The binder covers a largely polar surface on an ArsR family transcriptional regulator from Desulfobulbaceae. One part is a helix bearing small hydroxyl groups and positively charged side chains. Beside it, two strands and a loop present arginine, tryptophan and methionine.

Target sequence: MRIYDLVMKDIADILKGLSEEVRLRLLLLLHRHGELCVCELIGALGLPQSTISRHLAYLKHSGWVTGSRRGAWMHYRLAPNPEPLRREILSALAGEAKNRAEVQQDEVNLALYLQNKTNQERCR

Starting minibinder, 88 residues: MSSLEELEEFGFSKKELKSLAKAAKKNGEFEEEDFYEFVLQQVQFGQAEKGFKQLEKEYRREGNKEMAEVFRIAYQLYMRAKRKGKIR

Predicted structure:
């Protein structure tokens, strides 16, 4: 599969989705954990629901994630069957990010959120 | 029932919501159906008053005046619907 099937505008649009710290952190969590609900992402990043949901909508619009409503809550995951460029970029970002304190803190906060049975029932 | 139909039951003007959704799509921030779902989630989970004001502020800080206006108007639509007593 060849990267040259994309025009330069498509490449720019793909990268524009990544030009925001919140969106990078959201993508990295979804990359590692698969599917997460909005509440779990809020618990991990510690940002307002409206902020998290806004950036998830942007990532969906830009082709990085898909969402589905399950019960009362939206759940998000990486878009299936991405262009090879998206896979390569995300792999590189995950490798660079694994040693970053902010990413490690998001993982700690997510783990703490998930340990709480009330939080699990709220999302699931 | 669609998210737009659910919002109409909460007292939101269908015409005004569609105008906001088109603006959000034109600005590359939301697909129209995602905009309706976003607004619905804010209302259903008691986040709309704070959430719309928060987003207006964020977009203004970023220089995106058009999206800031979308959420300023969304706040007004929410408060109008709330005054009708259809939101709990």
């Amino acid at each position: 599969m060849r990267i040259y099937d994309l025009v330069m505008k498509d490449i720019a649009d793909i990268l524009k989705g990544l030009s925001e710290e919140v969106r990078l952190r959201l993508l990295l969590l979804l990359h590692r954990h698969g599917e997460l609900c909005v509440c779990e992402l809020i618990g991990a990043l510690g940002l307002p629901q409206s902020t998290i949901s806004r950036h998830l909508a942007y990532l969906k619009h830009s082709g990085w994630v898909t969402g589905s409503r399950r019960g009362a809550w939206m759940h998000y995951r990486l878009a299936p069957n991405p262009e090879p460029l998206r896979r390569e970029i995300l792999s590189a970002l995950a490798g660079e990010a694994k040693n970053r304190a902010e990413v490690q803190q998001d993982e700690v906060n997510l783990a703490l959120y998930l340990q709480n049975k009330t939080n699990q029932e709220r999302c699931r | 029932m669609s998210s737009l139909e659910e919002l109409e039951e909460f007292g939101f003007s269908k015409k005004e919501l569609k105008s906001l959704a088109k603006a959000a799509k034109k600005n590359g921030e939301f697909e129209e159906e995602d905009f309706y779902e976003f607004v619905l989630q804010q209302v259903q989970f008691g986040q709309a008053e704070k959430g719309f004001k928060q987003l207006e502020k964020e977009y203004r800080r970023e220089g995106n005046k058009e999206m800031a206006e979308v959420f300023r108007i969304a706040y007004q639509l929410y408060m109008r619907a709330k005054r009708k007593g259809k939101i709990r």

Each step makes one or more substitutions in the reference, the best design so far. All structures and binding effects come from computer models, and none has been measured.

## Step 1: E31H

Does E31H make the binder bind the target better? No, predicted binding stays about the same. The binder's loop glutamate hydrogen-bonds to target H61, whereas histidine rests against that residue, and binder Q47 gains contact with target Q49. The trade appears even, and E31 stays.

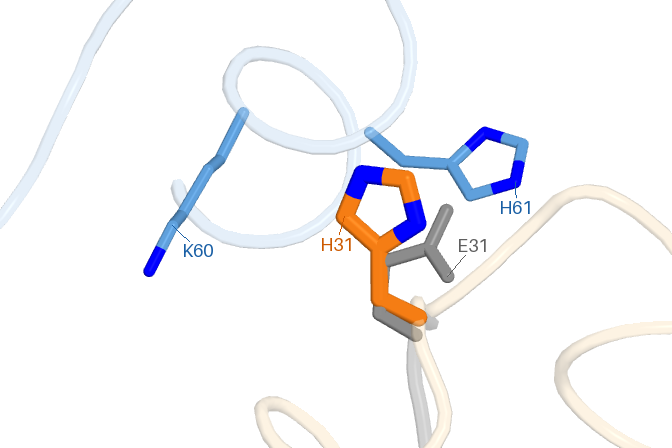
E31H near target K60 and H61, with the old side chain gray, the new one orange and target residues blue. Only one of the repeated predictions is pictured each time, with dashes for its possible hydrogen bonds; a bond that most other predictions lack is treated as absent in the text.

## Step 2: E29L/Q47Y/E62A

What happens to affinity when E29L/Q47Y/E62A is introduced? Predicted affinity falls sharply. In the reference, loop residue E29 lies against target Y58, while on helix 4, Q47 grazes target Q49 and E62 forms a salt bridge with target R54. Alanine cannot keep that bridge, but the variant has no reliable pose, and no single substitution can be blamed.

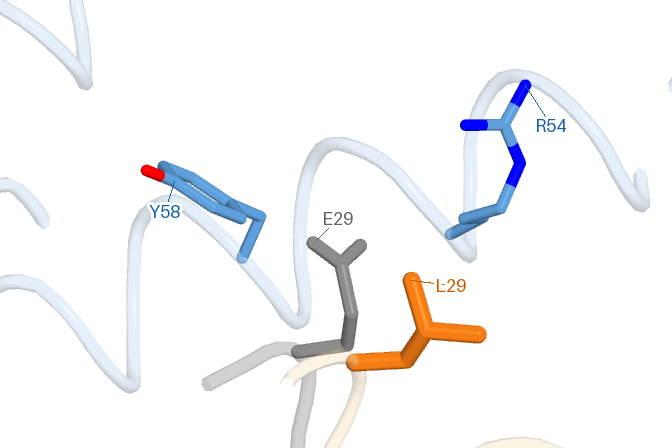
E29L beside target R54 and Y58.

## Step 3: E58H

What consequence does E58H have for binding? Binding is predicted to become much weaker. On binder helix 4, E58 touches and hydrogen-bonds to target T51 and forms a salt bridge with target R54. The variant cannot be placed with confidence, possibly because histidine lacks the negative charge.

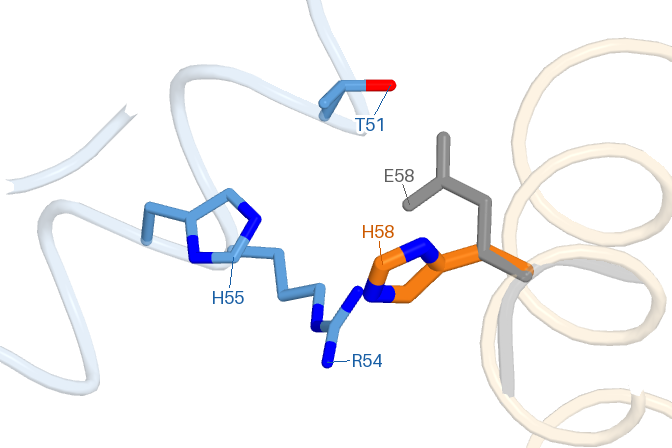
E58H laid onto the reference pose, with target T51, R54 and H55.

## Step 4: Q47S

Does Q47S hurt or help binding? Neither, according to the prediction. Serine, like glutamine, only brushes target Q49. Elsewhere, the backbone of binder G28 gains a hydrogen bond to target H61, and binder F38 loses touch with target S50. The reference is unchanged.

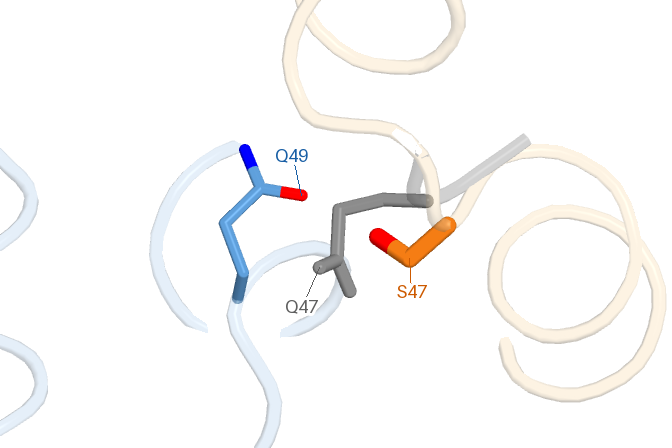
Q47S next to target Q49.

## Step 5: E29V/D34E/E62R

Does the E29V/D34E/E62R variant bind more tightly than the reference? No, it is expected to bind far less tightly, and its placement is uncertain. The substitutions alter the binder's partners for target Y58, K60 and R54 respectively, the latter two held by salt bridges. Arginine at binder position 62 could repel target R54, though its effect is not isolated.

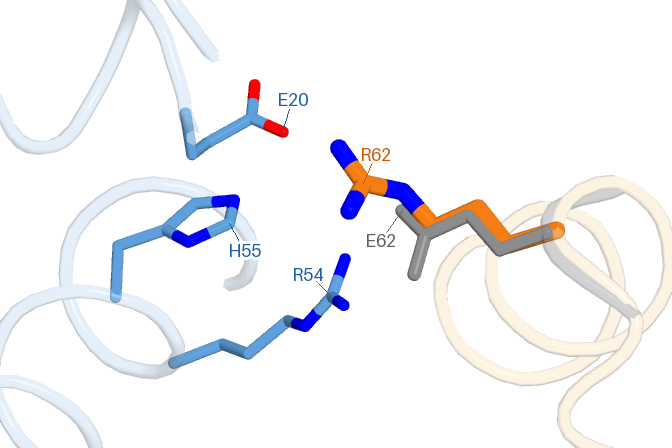
E62R laid onto the reference pose, with target E20, R54 and H55.

## Step 6: K15E

Does K15E weaken or strengthen the binder's grip? Neither, the modelled grip is essentially unchanged. This helix 2 position makes no lasting target contact with either side chain, which probably explains why reversing its charge matters so little. K15 stays.

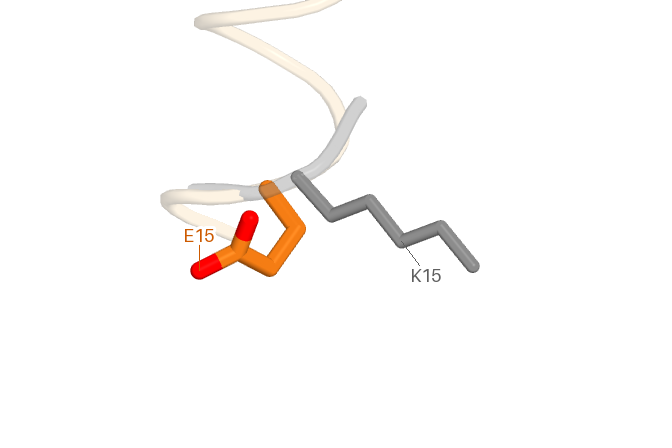
K15E, with no target residue close enough to draw.

## Step 7: Q47L

Does Q47L improve binding? No, computed binding stays about level. Leucine settles against target Q49, which glutamine only skims, and binder F30 gains contact with target R54. The extra packing brings no evident benefit, so Q47 is retained.

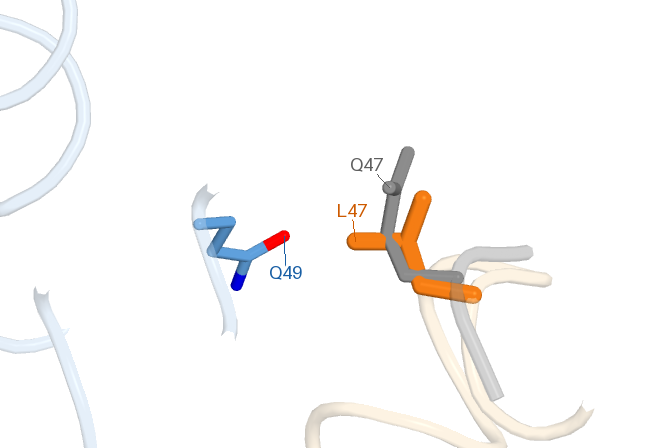
Q47L beside target Q49.

## Step 8: E58N

What happens to affinity with E58N? Predicted affinity drops steeply, and no dependable pose emerges. Asparagine is neutral and shorter than glutamate, so it cannot form the salt bridge to target R54 and may struggle to reach target T51.

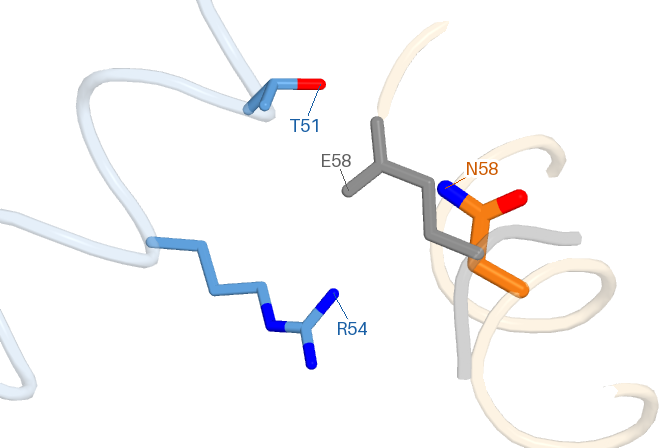
E58N with target T51 and R54.

## Step 9: E58Q

What does E58Q do to binding? Modelled binding becomes much weaker. Glutamine keeps the hydrogen bond to target T51 but loses the packing there and the salt bridge to target R54. Contacts also shift around binder G28, F38, Q44 and F45. Since glutamine is nearly glutamate's size, and histidine and asparagine also fare badly, the negative charge is probably what matters. E58 stays.

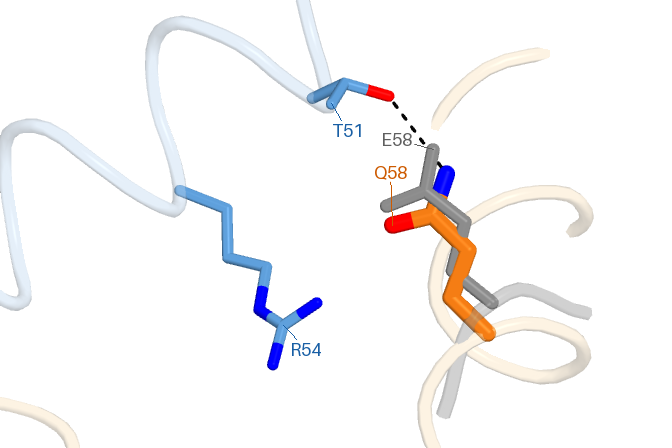
E58Q with target T51 and R54.

## Step 10: E6I/E29Y/L55Y

Does E6I/E29Y/L55Y hurt or help? It hurts predicted binding greatly, leaving no trustworthy pose. Isoleucine removes the helix 1 charge that pairs with target R69. Bulky tyrosines replace binder E29, against target Y58, and binder L55, on helix 4 against target S50 and R54. Lost attraction and crowding are both plausible, but cannot be separated here.

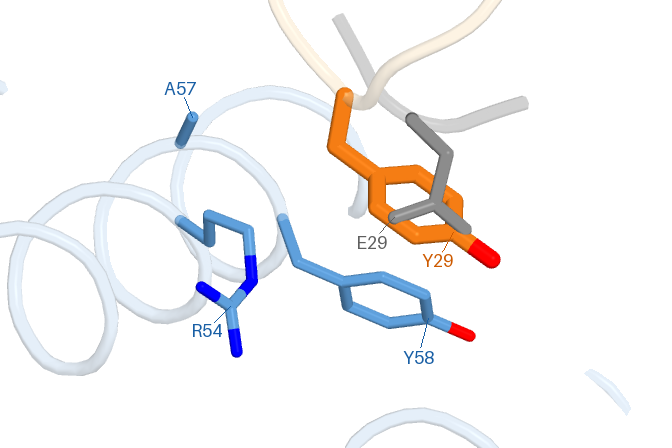
E29Y near target R54, A57 and Y58.

## Step 11: Q42L

Does the Q42L variant bind more tightly than the reference? Yes, it is predicted to, and it becomes the new reference. On binder helix 3, glutamine hardly reaches target Q49, S50 and S53, whereas leucine nestles against Q49 and S50. Even polar residues offer carbon atoms to pack against, which may suit leucine. Binder F38 and Q47 also gain contact with target R54 and Q49 respectively, and binder Q41 adds a hydrogen bond to the backbone of target M74.

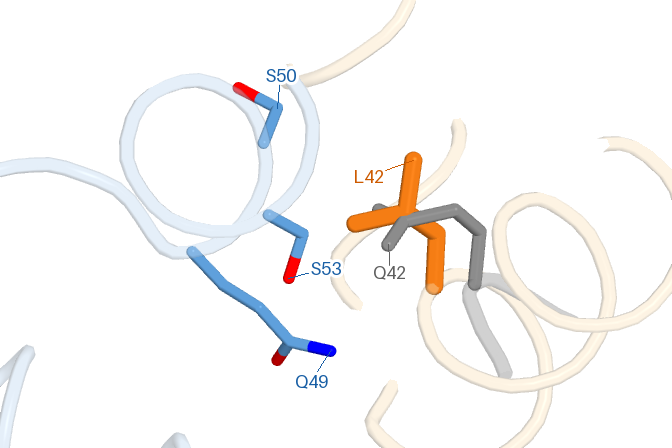
Q42L among target Q49, S50 and S53.

## Step 12: F45N

Does F45N weaken or strengthen the grip? Neither, the predicted grip is about the same. On binder helix 3, phenylalanine lies against target A72 and W73, while asparagine keeps only the W73 contact. The aromatic ring seems dispensable, but the reference does not change.

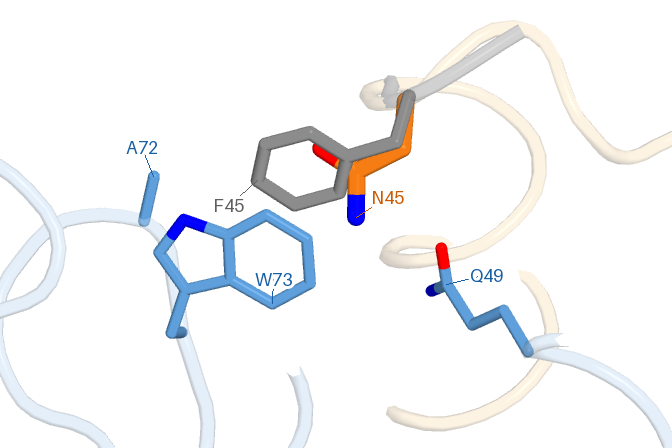
F45N near target Q49, A72 and W73.

## Step 13: F45L

Does F45L make the binder bind better? No, computed binding is far worse, and the substitution is dropped. Leucine keeps contact with target W73 and loses target A72, just as asparagine does, so the contacts do not explain the difference.

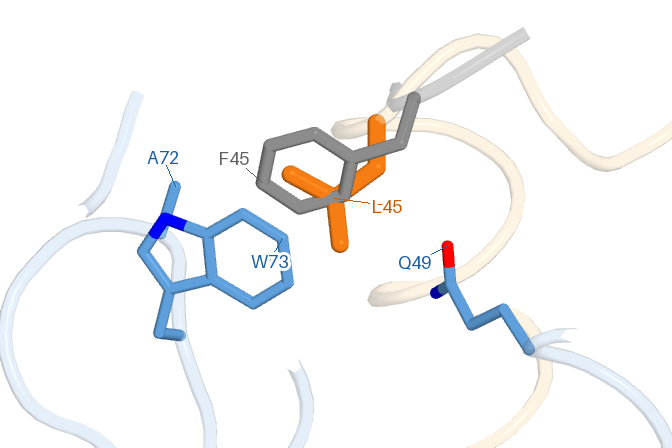
F45L near target Q49, A72 and W73.

## Step 14: F30M/Q41E/F45N

What happens to affinity when F30M/Q41E/F45N is introduced? Predicted affinity rises, and all three join Q42L in the reference.

On binder helix 3, E41 keeps glutamine's hydrogen bond from its own backbone to target Q49, along with its packing against target M74 and its bond to that residue's backbone. It adds a hydrogen bond to target S53, whose hydroxyl suits a carboxylate, and packing against target V38 and W73. The bond to the backbone of target A72 passes from binder position 41 to N45.

In the binder's loop, M30 touches target A57 but no longer R54. Binder L40 now meets target R69 and binder Q44 meets target A72, while R69 loses its salt bridge with binder E37 and its hydrogen bond with Q44. F45N alone makes little difference, so the gain presumably needs one or both of the others, perhaps in combination with it.

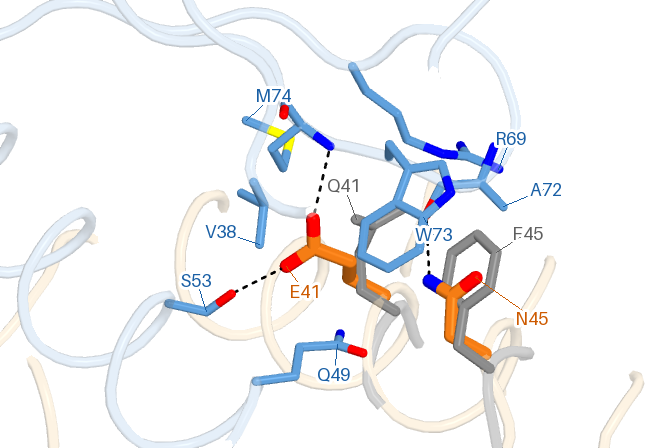
Q41E and F45N with target V38, Q49, S53, R69, A72, W73 and M74.

## Step 15: S19K/A23V/E37N

What consequence does S19K/A23V/E37N have for binding? Essentially none is predicted, and the reference stands. Binder positions 19 and 23, on helix 2, have no persistent target contact before or after. On helix 3, E37 leans on target M74, while asparagine only grazes target R69 and M74, suggesting that this packing contributes little.

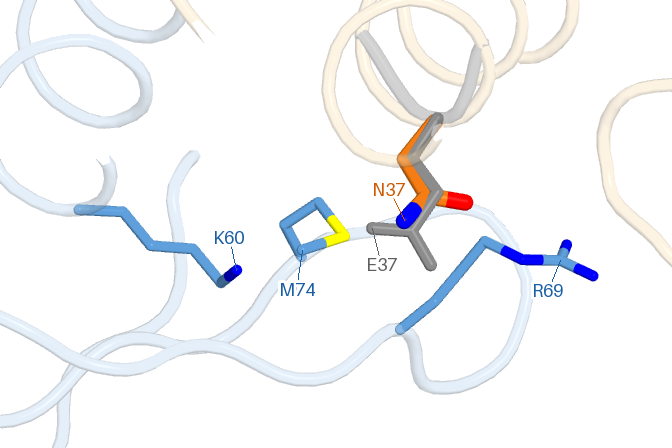
E37N near target K60, R69 and M74.

## Step 16: E31G

Does E31G hurt or help binding? Neither, in the model, so it is not carried forward. Glycine hydrogen-bonds to target H61 through its backbone, which may stand in for glutamate's bond. Binder Q44 also regains its hydrogen bond to target R69.

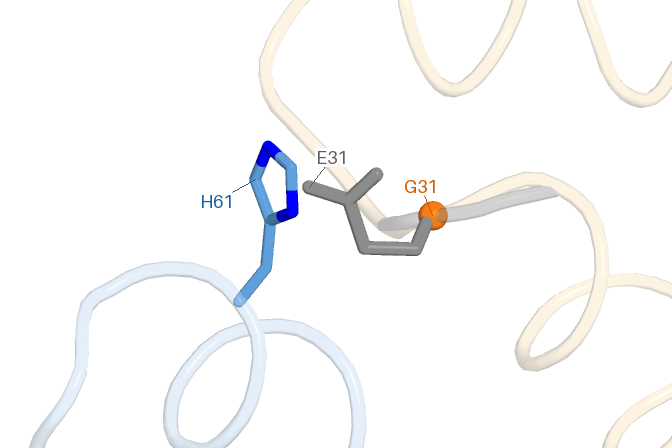
E31G beside target H61.

## What this target wants from a binder

The best design comes from step 14 and carries F30M/Q41E/L42/F45N, with L42 inherited from the Q42L step. It is predicted to bind far better than the starting design, and its interface is modelled with confidence.

Final sequence: MSSLEELEEFGFSKKELKSLAKAAKKNGEMEEEDFYEFVLELVQNGQAEKGFKQLEKEYRREGNKEMAEVFRIAYQLYMRAKRKGKIR

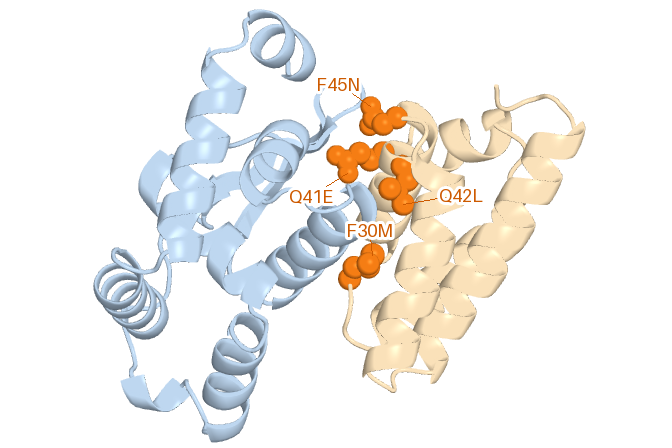
The final complex, with the target pale blue, the binder pale orange and side chains that differ from the start as orange spheres.

On binder helix 4, the predictions most clearly favor glutamate at position 58, facing target T51 and R54. Binder L55, Y59 and E62 also surround that arginine, though their individual contributions are untested.

On helix 3, they favor leucine at 42 against target Q49 and S50. They also favor E41 and N45, which offer hydrogen bonds and packing around target S53 and A72 to M74, as a set with loop residue M30. The best design retains the salt bridges from binder E6 to target R69 and from binder D34 to target K60.

The predictions argue against neutralizing binder E58 or placing leucine at 45. Every combination that replaces E29 along with E6 or E62 also fares badly, though the cause is unresolved. Binder positions 15, 19, 23, 31 and 37 tolerate the substitutions tried, as does 47 with serine or leucine, but none of these brings a predicted gain.